Biochemist: The target is benzoylsuccinyl-CoA thiolase, or possibly one domain of it: MSAGAAQATVPVLDGWFTTAGAAPHLIGTRCSGCGTYYFPKLETFCRNPDCESSQFETVELSRTGKVWSFTNACYKPPEPYIAAEPFVPYTIAAVELEREKMVVLGQVVEGVGVESLKAGMEMELVLETIPDATLPEGKLTWKWKPVEGAGQ

The starting design is an 89-residue minibinder: GMRVLAIYKKDEDNVAIDYEIGGEKRTLVLPMDEEMKKMSPEKLAKKPFVMLFNFQNQLPAIAGGSKEMVEEIKKAEDEQWKGVKLEDR

Modelled complex:
Amino acid sequence: MSAGAAQATVPVLDGWFTTAGAAPHLIGTRCSGCGTYYFPKLETFCRNPDCESSQFETVELSRTGKVWSFTNACYKPPEPYIAAEPFVPYTIAAVELEREKMVVLGQVVEGVGVESLKAGMEMELVLETIPDATLPEGKLTWKWKPVEGAGQ
Amino acid sequence: GMRVLAIYKKDEDNVAIDYEIGGEKRTLVLPMDEEMKKMSPEKLAKKPFVMLFNFQNQLPAIAGGSKEMVEEIKKAEDEQWKGVKLEDR
């Protein structure tokens, strides 16, 4: 086990995902008028052009989905976003949630590169610590992890 | 902020969204399913808005944007779309 390392408890973004309980969930909204799901929360007016609703329910999203797309190309964030120095490549998966019929982006857990990914692969939501400029223990963010049950 | 500049059918299988964020112009290309391929250009121009909302708010968060930046982009997106009402929502 890692000796003496503090574990992060503070999320990078308040209200985007749960941190308590046995398993994390992303927190989004569902339009009461047409049932469209959003992440992060949308609470003002529906973006579905066939819907005029401004009523939304906060919902916890499905914890698993299937890889829709992925990339190993790491762009520096566009200005005015902050890029890490030195810039470290990371893998992003776009994961489709079946119930919600939506695609959610996330980094893939460390140790899993694009060579290990393919479309249709099952992924589960996890939280991992990333470095933070103000907290030595870092902060929590969501990531996608391949489901270990496949092929076991 | 972010501004949508144009939405158009890029080819038989894809729609394109030209947009500007932080003074930089970009293009998002999305695949069309069979229902989208049959839509008029006007209806098609409205369909990607749900996906655009999700992507533009998620990308800064996963790319390491600060909390303040992520929240400001979310606020700006909301303000931009308040002006899109009766005509072309």

Where do they meet?

Structural biologist: The binder's second helix lies across the target's Phe39, Pro40, Val103, Leu105 and Trp142. Its third helix runs from the target's Leu13 and Trp16 to a loop bearing Phe45 and Arg47. All structures and binding changes here come from a prediction model, and none is measured.

Biochemist: Take I21M with I73Y. Neither binder isoleucine has a steady target contact. Is predicted binding tighter, looser or the same?

Structural biologist: About the same. Met21 grazes the target's Pro78, and Tyr73 finds no partner. We keep the starting design.

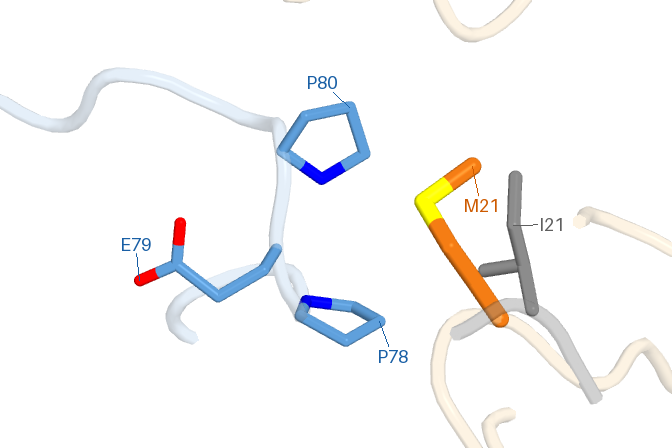
I21M by the target's Pro78, Glu79 and Pro80, with the old side chain overlaid in gray, the new one orange and target residues blue. These views use one predicted model apiece and draw its polar contacts as dashes; the description keeps to bonds found in a majority of the models.

Biochemist: I17V and S66D change a strand and a loop residue, both without steady target contacts. Do they strengthen or weaken the modelled complex?

Structural biologist: They strengthen it greatly, making this the best design so far. Neither new residue holds the target, but the pose shifts. The binder's Lys43 gains packing on the target's Pro49 and a salt bridge to Asp50, while binder residues Pro31 and Val50 lose contacts. The effect seems indirect, and neither swap can be singled out.

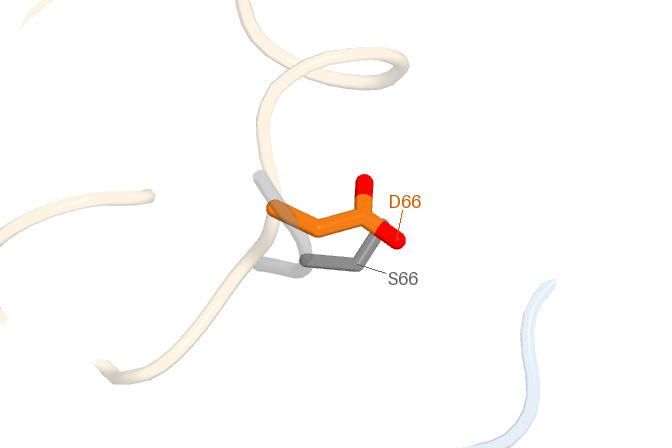
S66D, with no target residue close enough to draw.

Biochemist: On that design, consider L59F with A61N. Leu59 packs on the target's Tyr75 and Leu105; Ala61 meets Trp16 and Trp142. Is predicted binding preserved, improved or reduced?

Structural biologist: Reduced. Phe59 trades both partners for the target's Tyr81. Asn61 adds the target's Leu13, but the binder's Ile62 loses Trp142. Both larger side chains may disturb the hydrophobic fit.

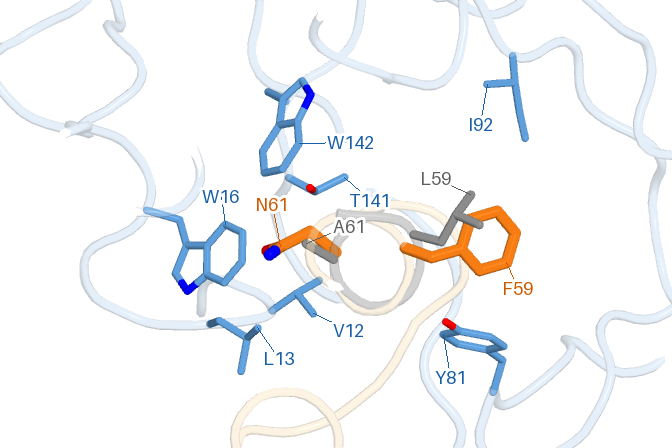
A61N and L59F among target residues including Trp16, Tyr81 and Trp142.

Biochemist: F55Y adds a hydroxyl to a ring resting on the target's Val103 and Leu105. What's the predicted verdict?

Structural biologist: Looser. Tyr55 loses Val103, and the binder's Leu59 comes off Leu105. A polar tip probably suits this greasy patch poorly.

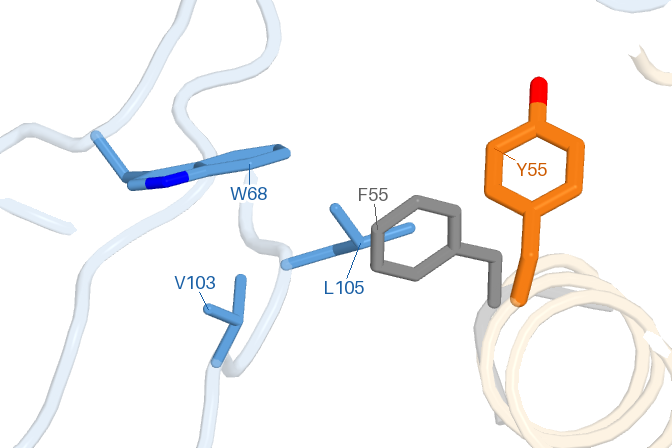
F55Y with the target's Trp68, Val103 and Leu105.

Biochemist: Now I21V with A61L. Ile21 skims the target's Pro78, and Ala61 sits against its two tryptophans. Is the modelled complex stronger or weaker?

Structural biologist: Much weaker, with no reliable placement for the binder. Leucine may be too bulky at 61, though it isn't tested alone.

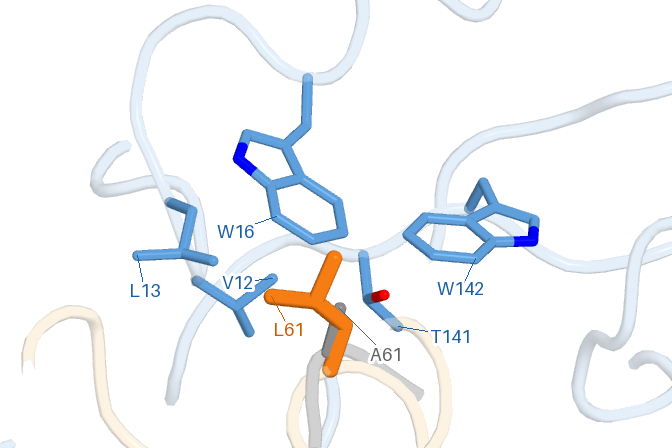
A61L near the target's Leu13, Trp16 and Trp142.

Biochemist: V50I enlarges a residue that leans on the target's Arg47. Is predicted binding preserved, improved or reduced?

Structural biologist: Reduced. Ile50 also reaches the target's Tyr38 and Asn48, but the pose moves, costing the binder its Lys43 salt bridge and Trp81's packing on the target's Phe45. The extra methyl may pry the helix out of position.

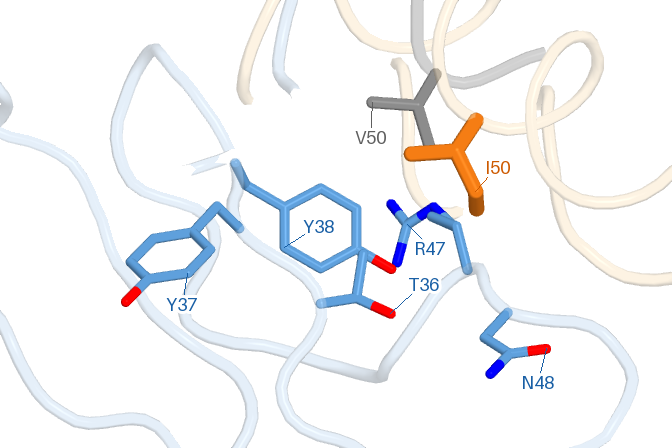
V50I overlaid near the target's Tyr38, Arg47 and Asn48.

Biochemist: What about L59I with G64D? Leu59 meets the target's Tyr75 and Leu105, and loop residue Gly64 brushes Ile130. Tighter or looser in the model?

Structural biologist: Far looser, in a shifted pose. Ile59 retains only Leu105, and Asp64 just skims the target's Val12 and Ile130. Either branching in the helix or losing a flexible glycine could be responsible.

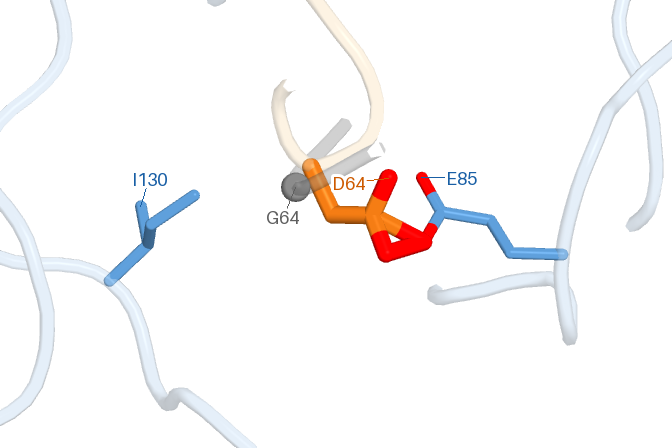
G64D with the target's Glu85 and Ile130.

Biochemist: N54Y replaces an asparagine in light contact with the target's Phe39. Does that strengthen or weaken the predicted complex?

Structural biologist: It weakens it sharply, leaving no dependable pose. Light contact needn't mean spare room, and the ring probably doesn't fit.

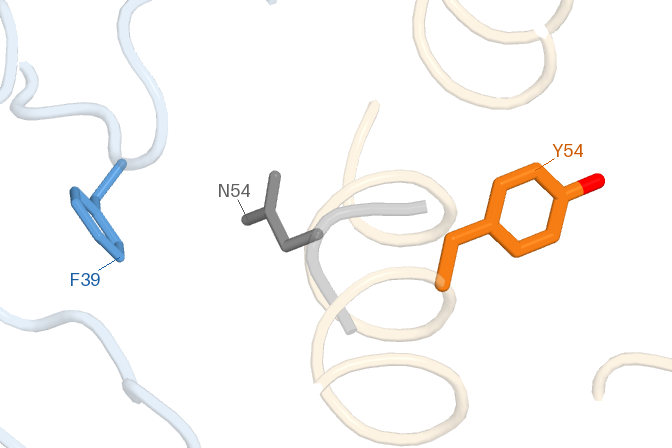
N54Y laid onto the earlier pose beside the target's Phe39.

Biochemist: In K46T with K74G, the outgoing lysines lie on the target's Pro49 and Pro40, respectively. How does predicted binding fare?

Structural biologist: It is greatly reduced. Thr46 touches the target's Asn48 and Pro49, but Gly74 holds nothing. The binder shifts, breaking salt bridges from its Lys43 and Glu77 to the target's Asp50 and Arg47. Glycine may also destabilize the helix, though the swaps' effects can't be separated.

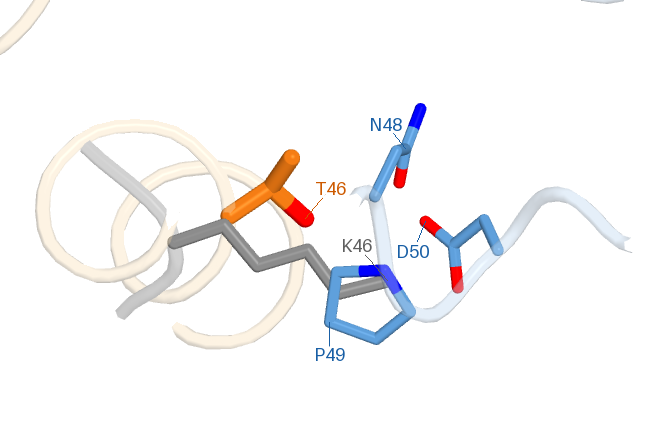
K46T overlaid near the target's Asn48, Pro49 and Asp50.

Biochemist: P60V replaces a helix proline that grazes the target's Tyr75. Tighter, looser or the same in the model?

Structural biologist: Much looser, and the binder's position becomes uncertain. So slight a contact doesn't explain that; proline may shape the helix to present its neighbors.

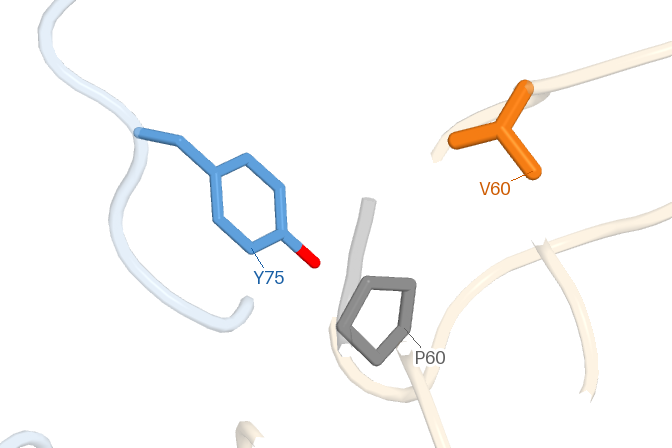
P60V laid onto the earlier pose beside the target's Tyr75.

Biochemist: Consider G64P with E72T. Gly64 skims the target's Ile130, and Glu72 hydrogen-bonds to the target's Tyr81. Is the computed complex stronger or weaker?

Structural biologist: Far weaker, with no convincing pose. Proline restricts the loop, and threonine may be too short for that hydrogen bond. Both Gly64 replacements fare badly, but each has a companion swap.

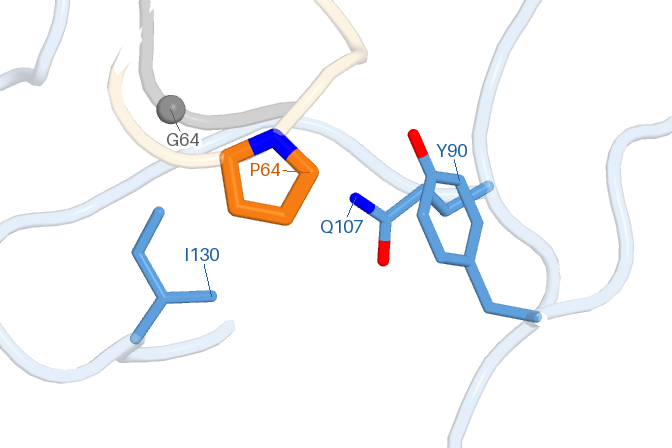
G64P near the target's Tyr90, Gln107 and Ile130.

Biochemist: Now I21V with G65Y. Ile21 and Gly65 lightly touch the target's Pro78 and Val12, respectively. Is predicted binding preserved, improved or reduced?

Structural biologist: Heavily reduced, although Val21 packs on the target's Pro78 and Tyr65 on its Pro77 and Tyr81. Those contacts don't explain the drop. The loop may need glycine, but I21V appears in two poor variants and could contribute.

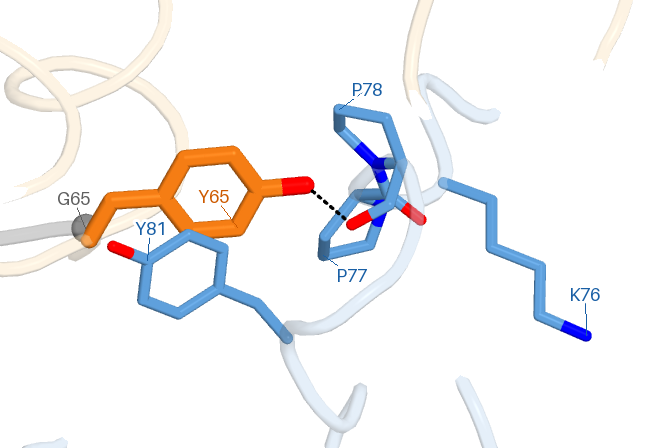
G65Y beside the target's Lys76, Pro77, Pro78 and Tyr81.

Biochemist: K74R keeps the charge of a residue resting on the target's Pro40. What's the predicted verdict?

Structural biologist: Tighter, and it becomes the best design so far. Arg74 hydrogen-bonds to the target's backbone at Pro40 and Lys41 and packs on Leu42. Its guanidinium group offers several donors, apparently outweighing repulsion from the target's nearby Arg47.

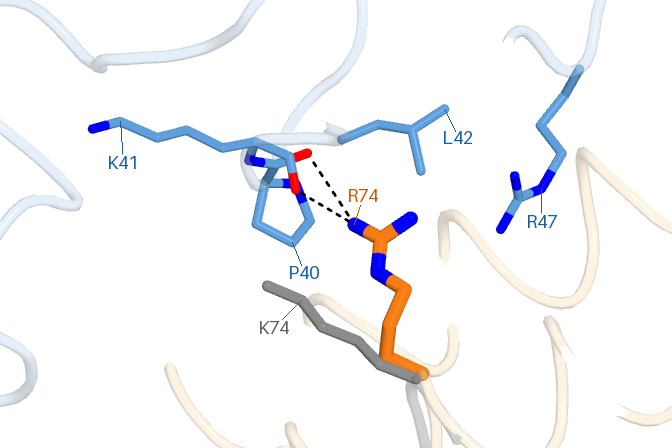
K74R with the target's Pro40, Lys41, Leu42 and Arg47.

Biochemist: From there, E42K reverses a charge with no steady target contact. Does it strengthen or weaken the modelled complex?

Structural biologist: It weakens it greatly. Lys42 has no partner either, but the pose shifts and the binder's Lys43 loses the target's Pro49 and Asp50. Another positive charge near binder lysines 43 and 46 may unsettle this stretch.

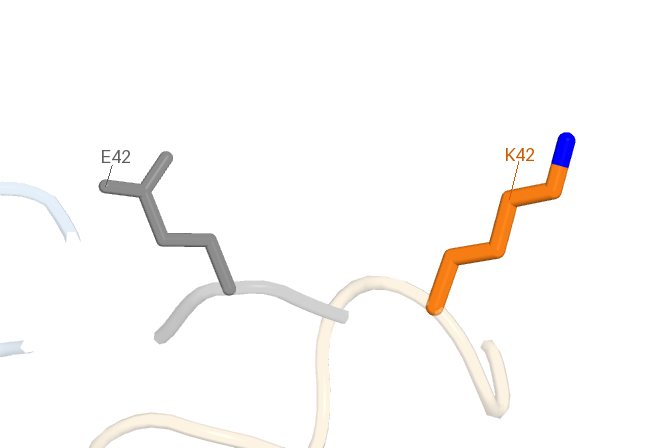
E42K overlaid, with no target residue close enough to draw.

Biochemist: Take P31V with M51I. Pro31 currently has no steady contact, and Met51 lies on the target's Trp68. What happens to predicted binding?

Structural biologist: It falls a long way. Val31 brushes the target's Ser69 and Ile51 adds Val103, yet the binder moves and again loses its Lys43 contacts. The added packing seemingly cannot compensate, whichever swap drives the move.

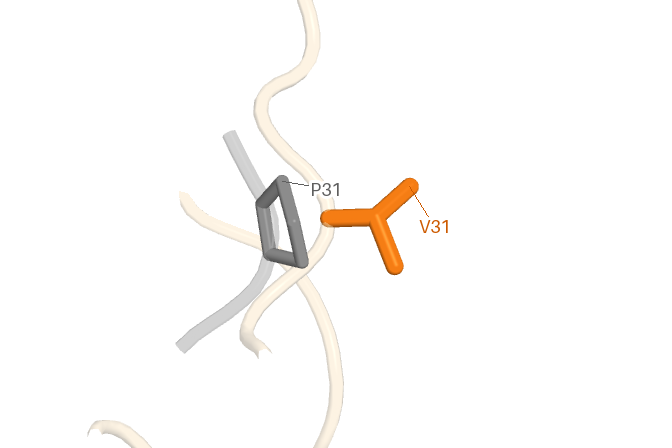
P31V overlaid, with no target residue close enough to draw.

Biochemist: N57M comes with W81Y. The binder's Asn57 packs on the target's Pro40, and Trp81 on Phe45 and Arg47. Tighter, looser or the same in the model?

Structural biologist: Tighter, so this is now the best design so far. Both keep their partners, and the binder's Tyr81 adds a hydrogen bond to Arg47's backbone. That bond may help, as may nonpolar methionine against proline; neither is isolated.

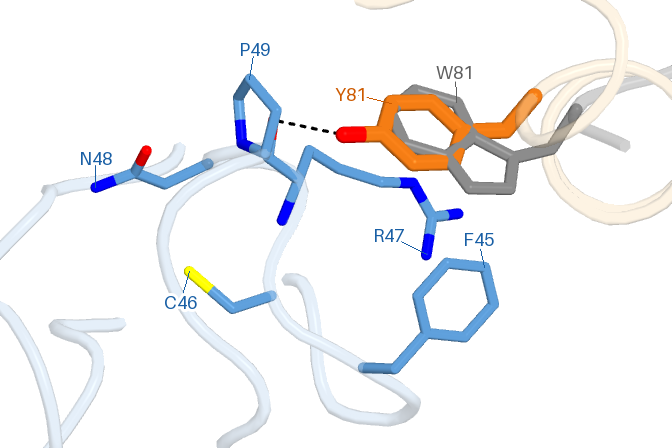
W81Y beside the target's loop from Phe45 to Pro49.

Biochemist: In that design, Glu42 touches the target's Pro49. Does E42A strengthen or weaken the predicted complex?

Structural biologist: Neither, to any real degree, so we keep glutamate. Ala42 loses the contact at little cost, suggesting that the earlier trouble came from adding lysine rather than removing the acid.

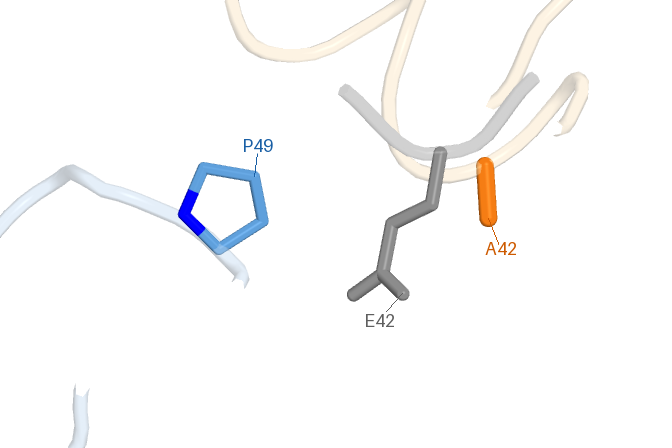
E42A beside the target's Pro49.

Biochemist: Consider K46E with Q58M. Lys46 rests on the target's Pro49. Gln58 packs on the target's Phe39 and Val104 and hydrogen-bonds to the backbone of Phe39 and Leu105. Is predicted binding preserved, improved or reduced?

Structural biologist: Severely reduced, with no trustworthy pose. Methionine cannot replace the amide's hydrogen bonds, a plausible cause, though the charge reversal may matter too.

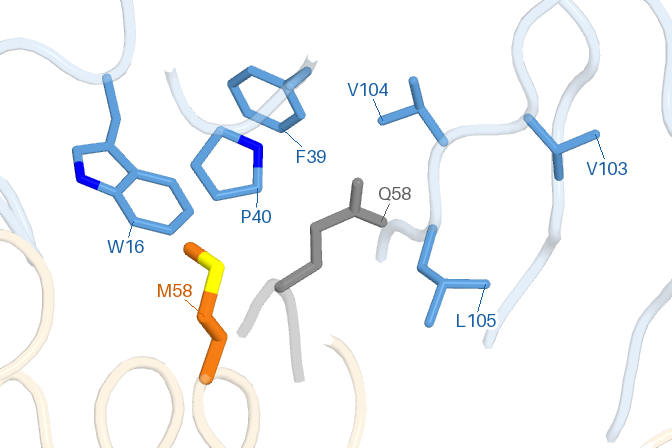
Q58M laid onto the earlier pose near the target's Phe39, Val104 and Leu105.

Biochemist: Which design comes out best overall?

Structural biologist: The one carrying I17V, S66D, K74R, N57M and W81Y. It is predicted to bind far better than the start, with a confidently modelled interface: GMRVLAIYKKDEDNVAVDYEIGGEKRTLVLPMDEEMKKMSPEKLAKKPFVMLFNFQMQLPAIAGGDKEMVEEIRKAEDEQYKGVKLEDR

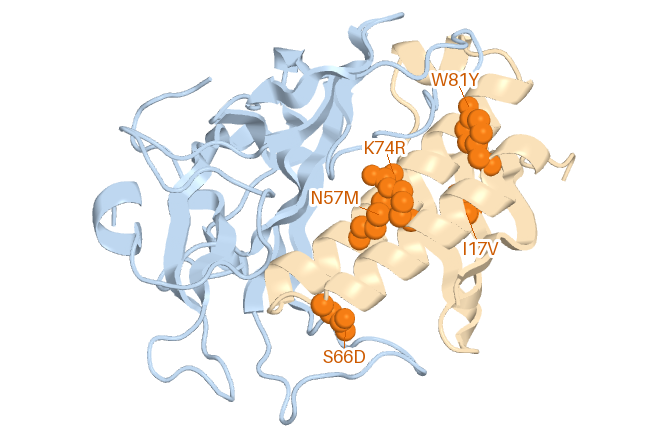
The final complex, with the target pale blue, the binder pale orange and changed side chains as orange spheres.

Biochemist: So what does this target want from a binder?

Structural biologist: The predictions favor a snug hydrophobic center: the binder's Phe55 and Leu59 on the target's Leu105, with small Ala61 and larger Ile62 against Trp142. Around it, they favor hydrogen bonds to the target's backbone from the binder's Gln58, Arg74 and Tyr81, with Met57 resting on the target's Pro40. At the edge, the binder's Lys43 pairs with the target's Asp50, and its Glu77 and Asp78 with Arg47.

They disfavor extra bulk at binder positions 50 and 54, a hydroxyl at 55, lysine at 42 and valine in place of Pro60. Paired swaps also suggest, less firmly, keeping Ala61 small and retaining Gly64 and Gly65. Extra contacts often accompany weaker predicted binding, especially when the binder shifts away from its existing partners.